# Fitting a minibinder to a NinX family protein

Our target was a phage protein of the NinX family, from Comamonadaceae.

Here is its sequence: MSNKLIALHGAALDKACAFALGWKLHETANPKDAFYLTEGKPVLVDFWKPTQSARQCMRLMLDHSIGTRPIGKTGIWQATIETDTQTFEAKAKRLHEAVCRCFLMHQVAQGKISEDDVLHLN

We began with this 70-residue minibinder: MTIEEQIEELIERGDRALAEFDESLRRNPPPELRAKPIAILREFNEVEDEKAALYDELIAAGRDPKPYDR

Backbone model:
Amino acid sequence: MSNKLIALHGAALDKACAFALGWKLHETANPKDAFYLTEGKPVLVDFWKPTQSARQCMRLMLDHSIGTRPIGKTGIWQATIETDTQTFEAKAKRLHEAVCRCFLMHQVAQGKISEDDVLHLN
Amino acid sequence: MTIEEQIEELIERGDRALAEFDESLRRNPPPELRAKPIAILREFNEVEDEKAALYDELIAAGRDPKPYDR
């Protein structure tokens, strides 16, 4: 697993998660008006913020069976996805970032998106 | 309004907003007229978010949201 994926945060991590869901970016003349095309339900880039939105983060957790736990008294959260063959884990001080990173690591391992594509989003 | 009626109204609003967004994009407006399609898309995203909150309420009450999750 690349240490560069672990460093993603904020808007870059949000965007990486959208691409990991298979969403296609539709650019406009004004970057603030860009939106993702999904299965027929467009979503503004500025609206998609799973690293900040509790509802969007929980959607990822529920849809992809992501578990979370605090790590002792460190102030750090761990997110986990367990499959039949492998366990994916990510840690962050912010719960939403741990969840999003874990999701992203899993999607890269599943071949849903390449690590190179994720690291060059922007 | 019941939660079911609220969800159905939101479905209607969302369907209308999405249809208006699709139509506005087909017209390929010049840049200075694109604020309207974006505002319509933002309304659609907000409607979907409100629906999701009501689905969460159904789940918390032990009810099945599946009839509305299409």

The site on the target combined a hydrophobic surface, formed by Phe35, Pro42, Leu44 and Phe47, with charged neighbours such as Asp33, Lys41, Asp46 and Arg55. The binder presented two helices to it.

Every structure and binding outcome you will meet was computed, and none was checked by experiment. Each candidate was made from, and compared with, the best design so far, which I'll call the working design.

## 1. L41Y and A53P

We started in the binder's second helix with L41Y and A53P. Leu41 had rested on the target's Phe35, Pro42 and Leu44, while Ala53 only grazed its Arg55. When these mutations were applied, predicted binding weakened sharply. No reliable bound arrangement emerged. Tyrosine may have crowded the interface, or proline may have disrupted the helix.

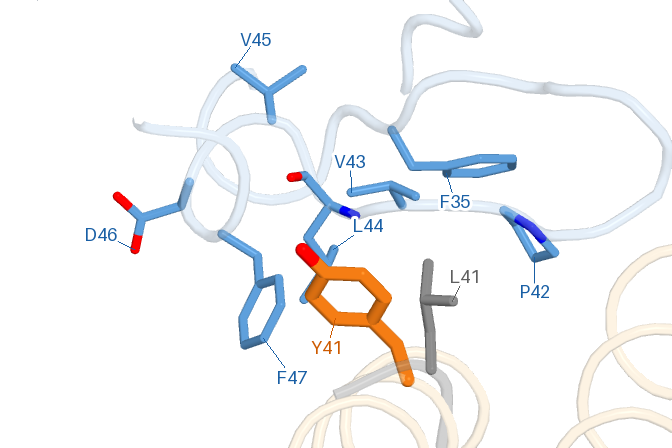
L41Y is overlaid on the earlier pose near target Phe35, Pro42 and Leu44, with the old side chain gray, the new one orange and target residues blue. Throughout, dashed lines are the polar contacts of just the one model drawn; some don't hold up in repeat predictions, and the text doesn't count them.

## 2. D49Y

Next came D49Y. The binder's Asp49 had touched target Phe47 and formed a salt bridge with target Arg55. When tyrosine was introduced, predicted binding improved, and this became the working design. The ring lay against the target's Phe47, Arg55, Gln56 and Arg59, and that broader coverage probably helped in this setting. Elsewhere, binder Arg34 and Arg42 gained salt bridges to target Asp33 and Asp46 respectively, although binder Asp56 lost its bridge to target Arg55.

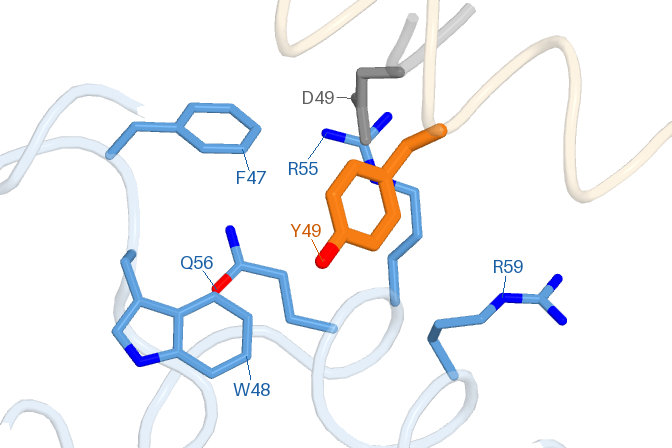
D49Y is shown with target Phe47, Arg55, Gln56 and Arg59.

## 3. R34S and R42N

R34S and R42N replaced the binder arginines paired with target Asp33 and Asp46. Once both were in place, the candidate was predicted to bind far more loosely. It could not be positioned with confidence. Short, neutral side chains cannot form salt bridges, a plausible cause, but this candidate did not separate the two positions.

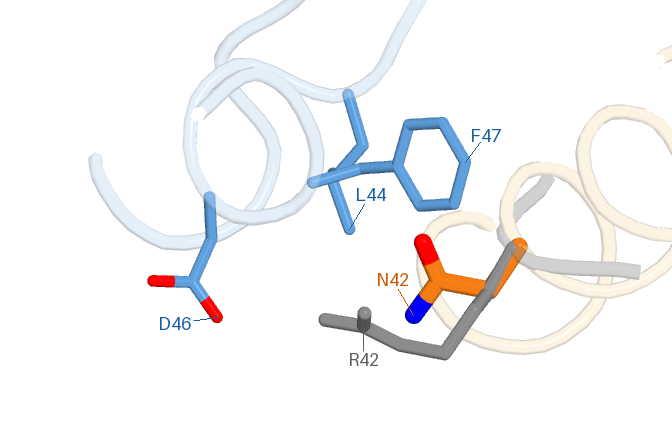
R42N is overlaid on the earlier pose beside target Leu44, Asp46 and Phe47.

## 4. E9A

E9A removed a glutamate in the binder's first helix that had no steady contact with the target. Once it was made, the binder was expected to grip about as tightly as before. Alanine stayed clear of the target too, presumably explaining the indifference. We kept Glu9.

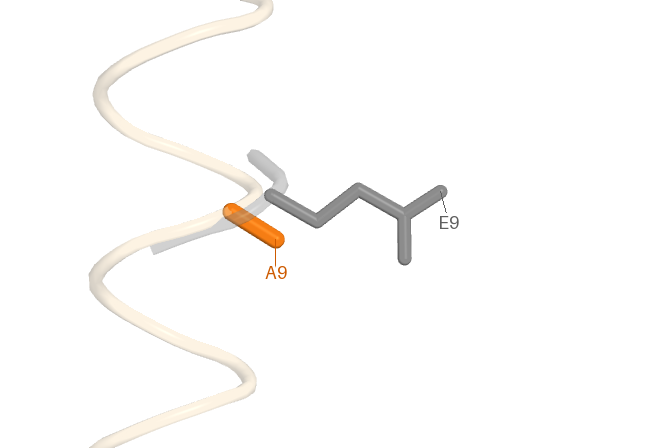
E9A is shown with no target residue close enough to draw.

## 5. Y49A

Y49A took away the binder ring lying on target Phe47, Arg55, Gln56 and Arg59. Predicted binding under this mutation was severely impaired. Alanine merely brushed target Arg55, and binder Arg42 lost its bridge to target Asp46. A methyl group apparently offered too little, having neither tyrosine's surface nor aspartate's charge.

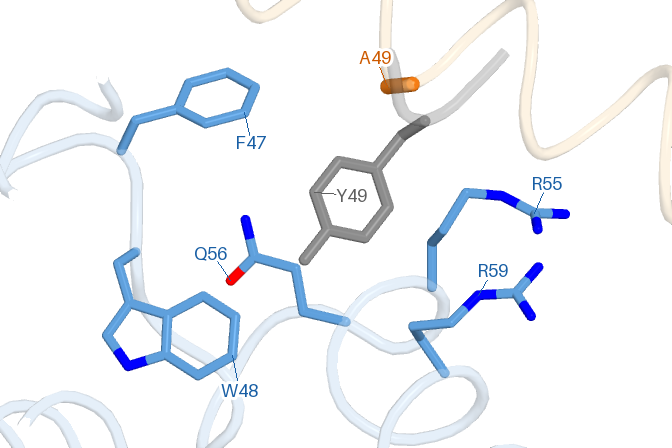
Y49A appears beside target Phe47, Arg55, Gln56 and Arg59.

## 6. L18F and Y49E

Y49E changed that same tyrosine, while L18F enlarged a first-helix leucine touching target Pro42. When the pair was applied, modelled binding weakened greatly. Phe18 still met that proline, and Glu49 formed a salt bridge with target Arg55 but lacked tyrosine's packing, including on target Phe47. Either the lost packing or the bulkier residue at 18 could have been responsible.

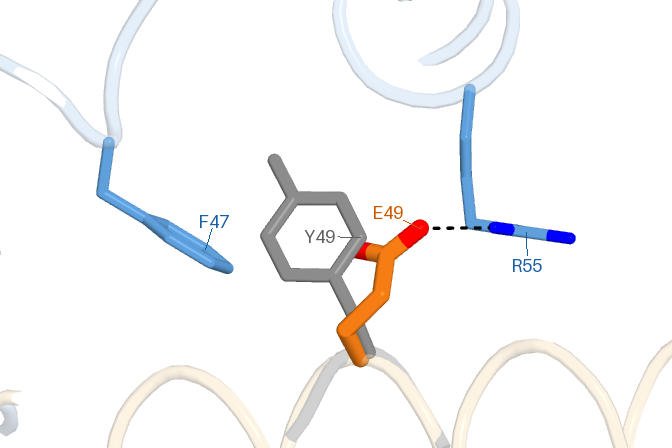
Y49E appears near target Phe47 and Arg55, with the old binder overlaid on the new pose.

## 7. L18T and F21W

L18T and F21W altered the binder's first helix, where both old residues touched target Pro42 and Phe21 also met target Phe35. When they were introduced into the working design, predicted binding was much weaker. The candidate had no dependable placement. Threonine may have been too small and polar, or tryptophan too large, for this hydrophobic surface.

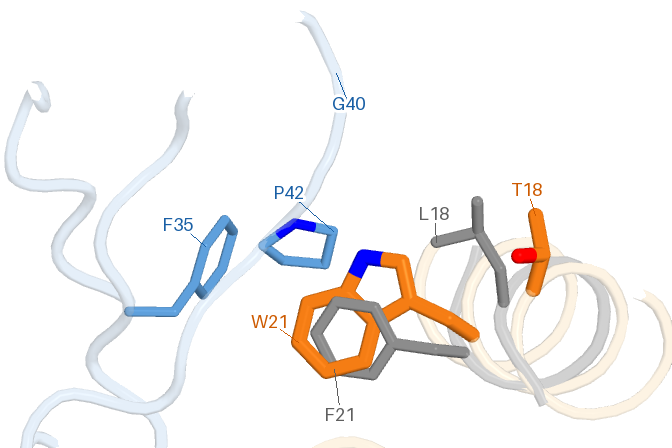
F21W and L18T are overlaid on the earlier pose near target Phe35, Gly40 and Pro42.

## 8. F21M and L25F

F21M and L25F changed neighbouring turns of that helix, where both residues leaned on target Phe35. With these substitutions, the binder was predicted to hold on far more loosely, and its position became uncertain. Flexible methionine might have replaced a flat ring poorly, and a new ring at 25 might not have fitted.

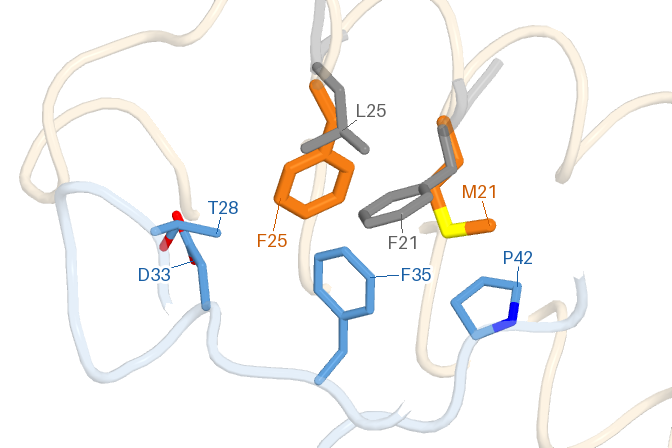
F21M and L25F are overlaid on the earlier pose near target Thr28, Asp33, Phe35 and Pro42.

## 9. E12A

E12A trimmed a first-helix glutamate with no lasting partner on the target. Once it was made, the predicted grip roughly matched the working design's. Alanine found no partner either, suggesting that this charge mattered little to the interface. The mutation was not carried forward.

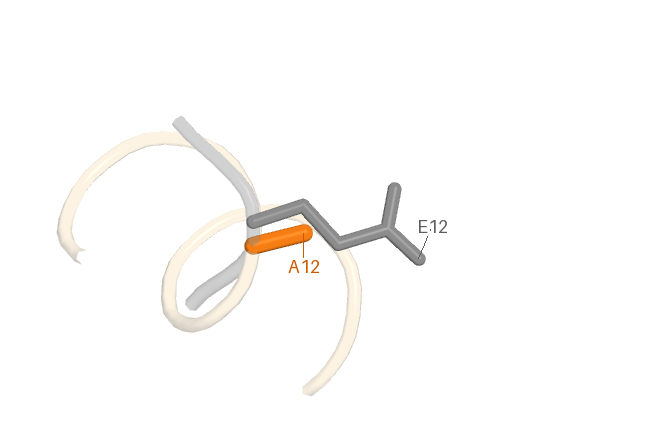
E12A is shown without any target residue in drawing range.

## 10. R42M and D56G

R42M and D56G changed second-helix residues that then formed salt bridges with target Asp46 and Arg59, respectively. Computed binding under this pair was badly impaired, leaving no trustworthy picture of the complex. Losing either charge could have mattered, and glycine may also have loosened the helix.

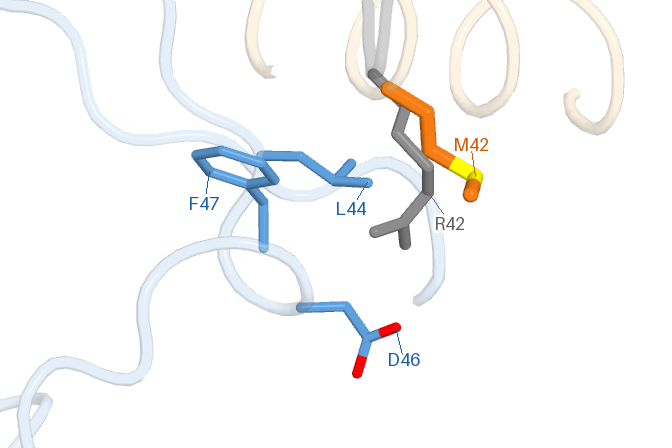
R42M is overlaid on the earlier pose beside target Leu44, Asp46 and Phe47.

## 11. F44L

F44L replaced the binder ring resting against target Lys41 and Pro42. When it was applied, contact with the target was predicted to weaken. Leucine reached the same residues, but binder Leu18 shifted from target Pro42 to Lys41, and binder Lys51 came close to that target lysine. Altered packing or repulsion between the positive charges may have carried a cost in this particular background.

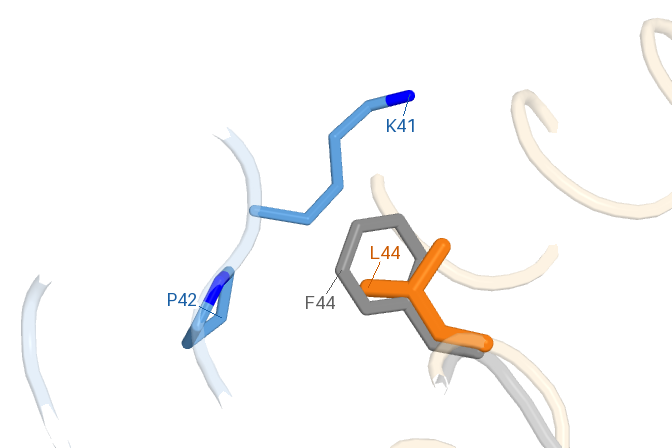
F44L is shown against target Lys41 and Pro42.

## 12. L41V

L41V shortened the binder leucine nestled among target Phe35, Pro42 and Leu44. When valine was introduced, predicted binding fell steeply, and no convincing complex formed. Valine has less reach and suits helices less well. Since this mutation came alone, it suggested that leucine's particular shape mattered here.

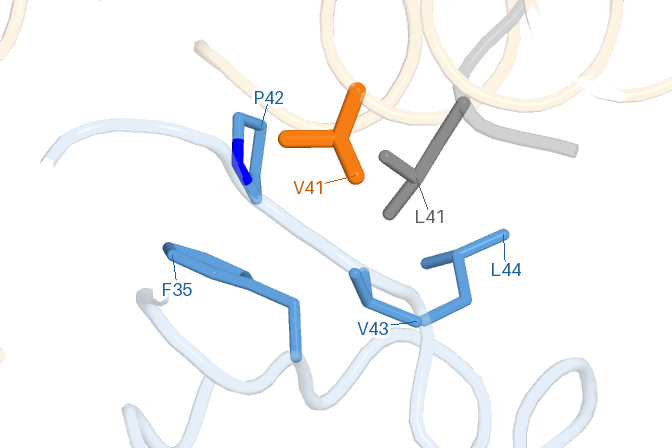
L41V appears with target Phe35, Pro42, Val43 and Leu44.

## 13. D22Q and I40A

D22Q and I40A changed a residue in each binder helix, neither in steady contact with the target. Once both were in place, the candidate was predicted to bind more tightly, and it became the working design. Neither Gln22 nor Ala40 engaged the target consistently, so the contacts did not explain the gain, and I can't credit either mutation alone.

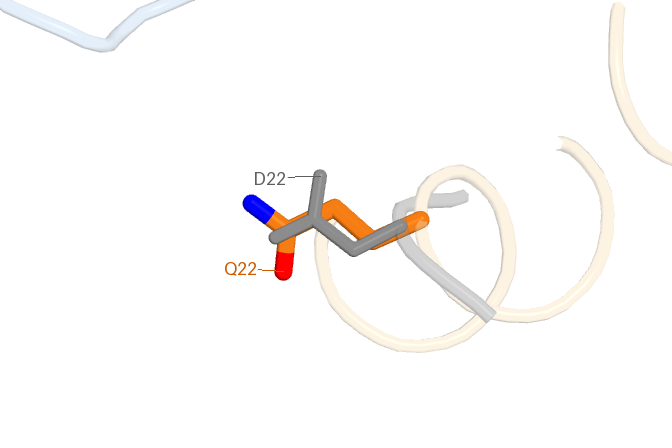
D22Q is shown with no target residue near enough to include.

## 14. R42A

R42A removed the binder arginine paired with target Asp46. Once it was made, the binder was expected to grip far more loosely than the working design, and it lost any well-defined placement. This isolated Arg42, previously changed only in pairs. Its long, positive side chain was probably needed to reach the site's acidic edge.

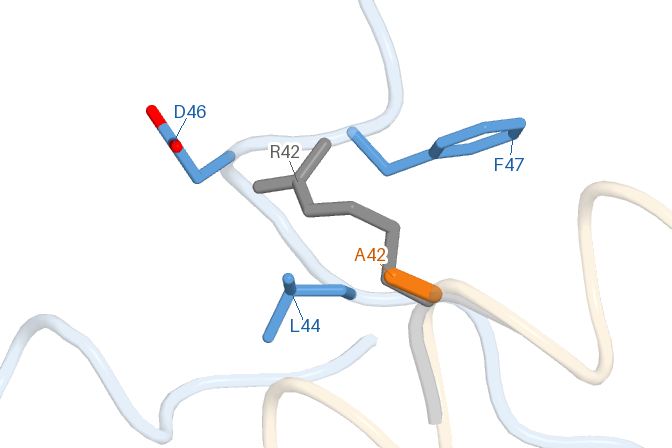
R42A is overlaid on the earlier pose near target Leu44, Asp46 and Phe47.

## 15. F44L and A53V

Here F44L came with A53V. The binder's Phe44 had lain on target Lys41 and Pro42, while Ala53 skimmed target Arg59. Predicted binding under the combination was heavily impaired. Leu44 kept its partners and Val53 grazed target Arg55, but binder Tyr49 lost target Phe47, and binder Lys51 again approached target Lys41. Valine may have added to the leucine's cost by disturbing the nearby tyrosine.

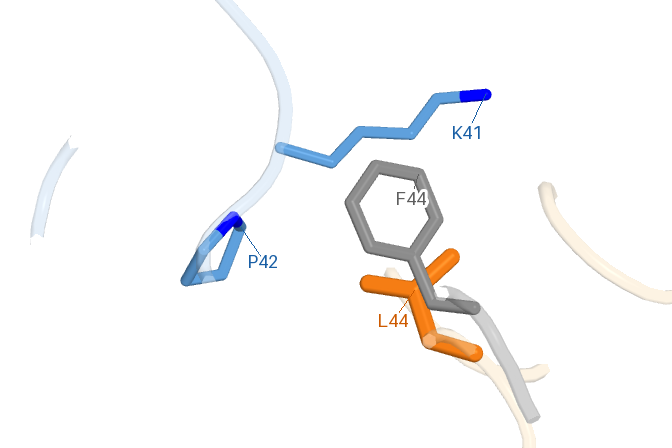
F44L appears beside target Lys41 and Pro42.

## 16. R34G and Y49D

R34G removed the binder's loop arginine paired with target Asp33, and Y49D restored aspartate where tyrosine had covered target Phe47, Arg55, Gln56 and Arg59. When both were applied, predicted binding strengthened, giving us a new working design.

Gly34 made no steady contact, while Asp49 touched target Phe47 and bridged to target Arg55. The binder's Arg70 gained a backbone hydrogen bond with target Lys41. Since tyrosine had earlier beaten aspartate, perhaps glycine let the loop settle differently, or the preference at 49 depended on the surrounding sequence. Neither mutation was tested alone here.

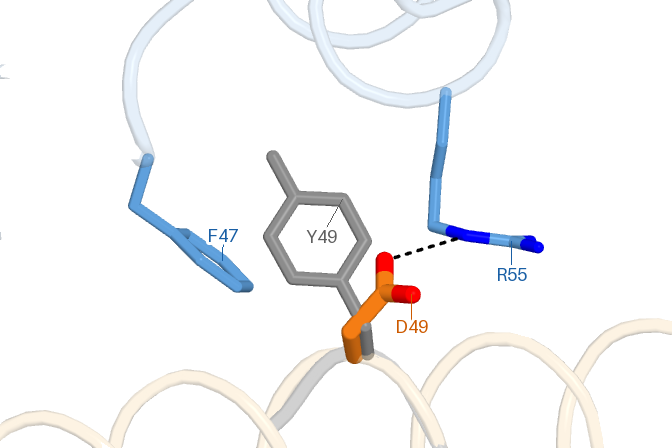
Y49D appears near target Phe47 and Arg55, with the old binder overlaid on the new pose.

## 17. Q6R

Q6R added a positive charge early in the binder's first helix, where glutamine had no regular target contact. When it was introduced, predicted binding was essentially unchanged. Arginine likewise found no partner, probably being too far away, and we kept Gln6.

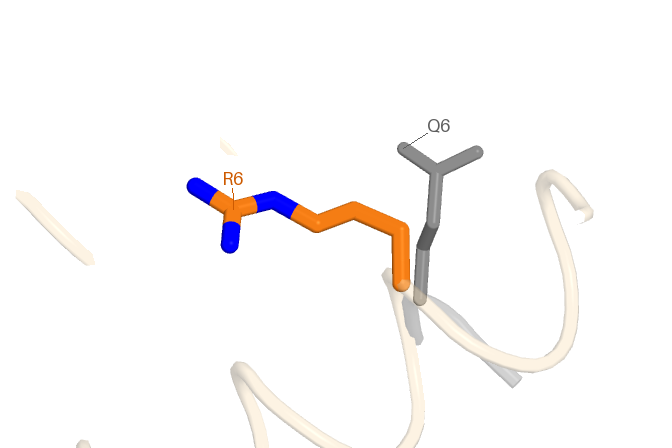
Q6R is shown with no target residue close enough to appear.

## 18. F44L

F44L was now made in the updated working design, where binder Phe44 still met target Lys41 and Pro42. With leucine in place, the candidate was predicted to bind much as before. Leucine held the same partners, and binder Lys51 again neared target Lys41, so that approach did not always bring a penalty. The mutation's cost evidently depended on background. Phe44 stayed.

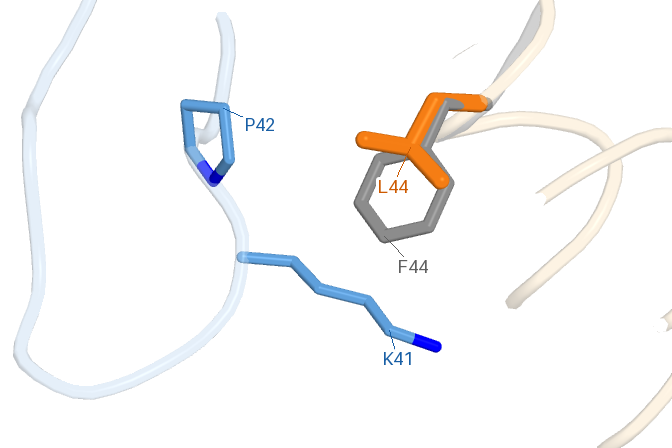
F44L is drawn with target Lys41 and Pro42.

## What this target wants

The best design was candidate 16, with a confidently modelled interface and far better predicted binding than the start. It carried D22Q, R34G and I40A, with position 49 back at its original aspartate. Notice that none of those changed residues steadily touched the target.

Here is its sequence: MTIEEQIEELIERGDRALAEFQESLRRNPPPELGAKPIAALREFNEVEDEKAALYDELIAAGRDPKPYDR

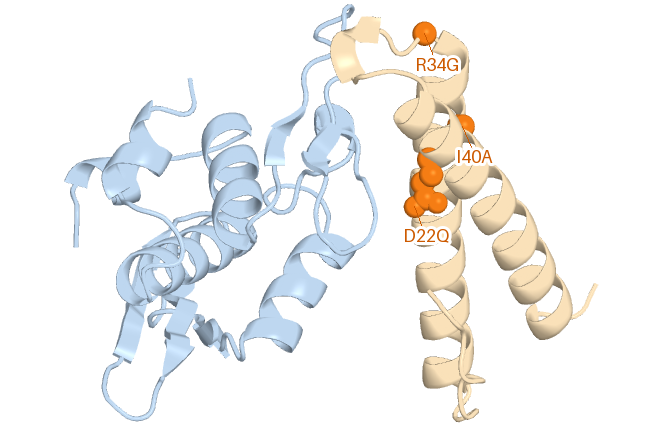
The final complex shows the target in pale blue and the binder in pale orange, with side chains that differ from the start as orange spheres.

The predictions favored a closely fitted hydrophobic centre, with binder Leu18, Phe21, Leu41 and Phe44 gathered around target Pro42, and Phe21 and Leu41 also covering target Phe35. Leucine was preferred at 41, and phenylalanine was the safer choice at 44. Binder Asn45 hydrogen-bonded to the backbone of target Pro42 and Leu44, and binder Glu48 paired with target Lys41, though neither was varied.

Around that centre, the predictions favored complementary charges: binder Arg42 reaching target Asp33 and Asp46, and binder Asp49 and Asp56 facing target Arg55. Position 49 did best when it engaged both Phe47 and Arg55 on the target, through aspartate or tyrosine depending on context.

They argued against shortening binder Leu41, neutralizing Arg42 or cutting position 49 down to alanine. On the evidence of paired mutations only, they also discouraged reshaping the first helix's hydrophobic face and putting proline or glycine inside the second helix.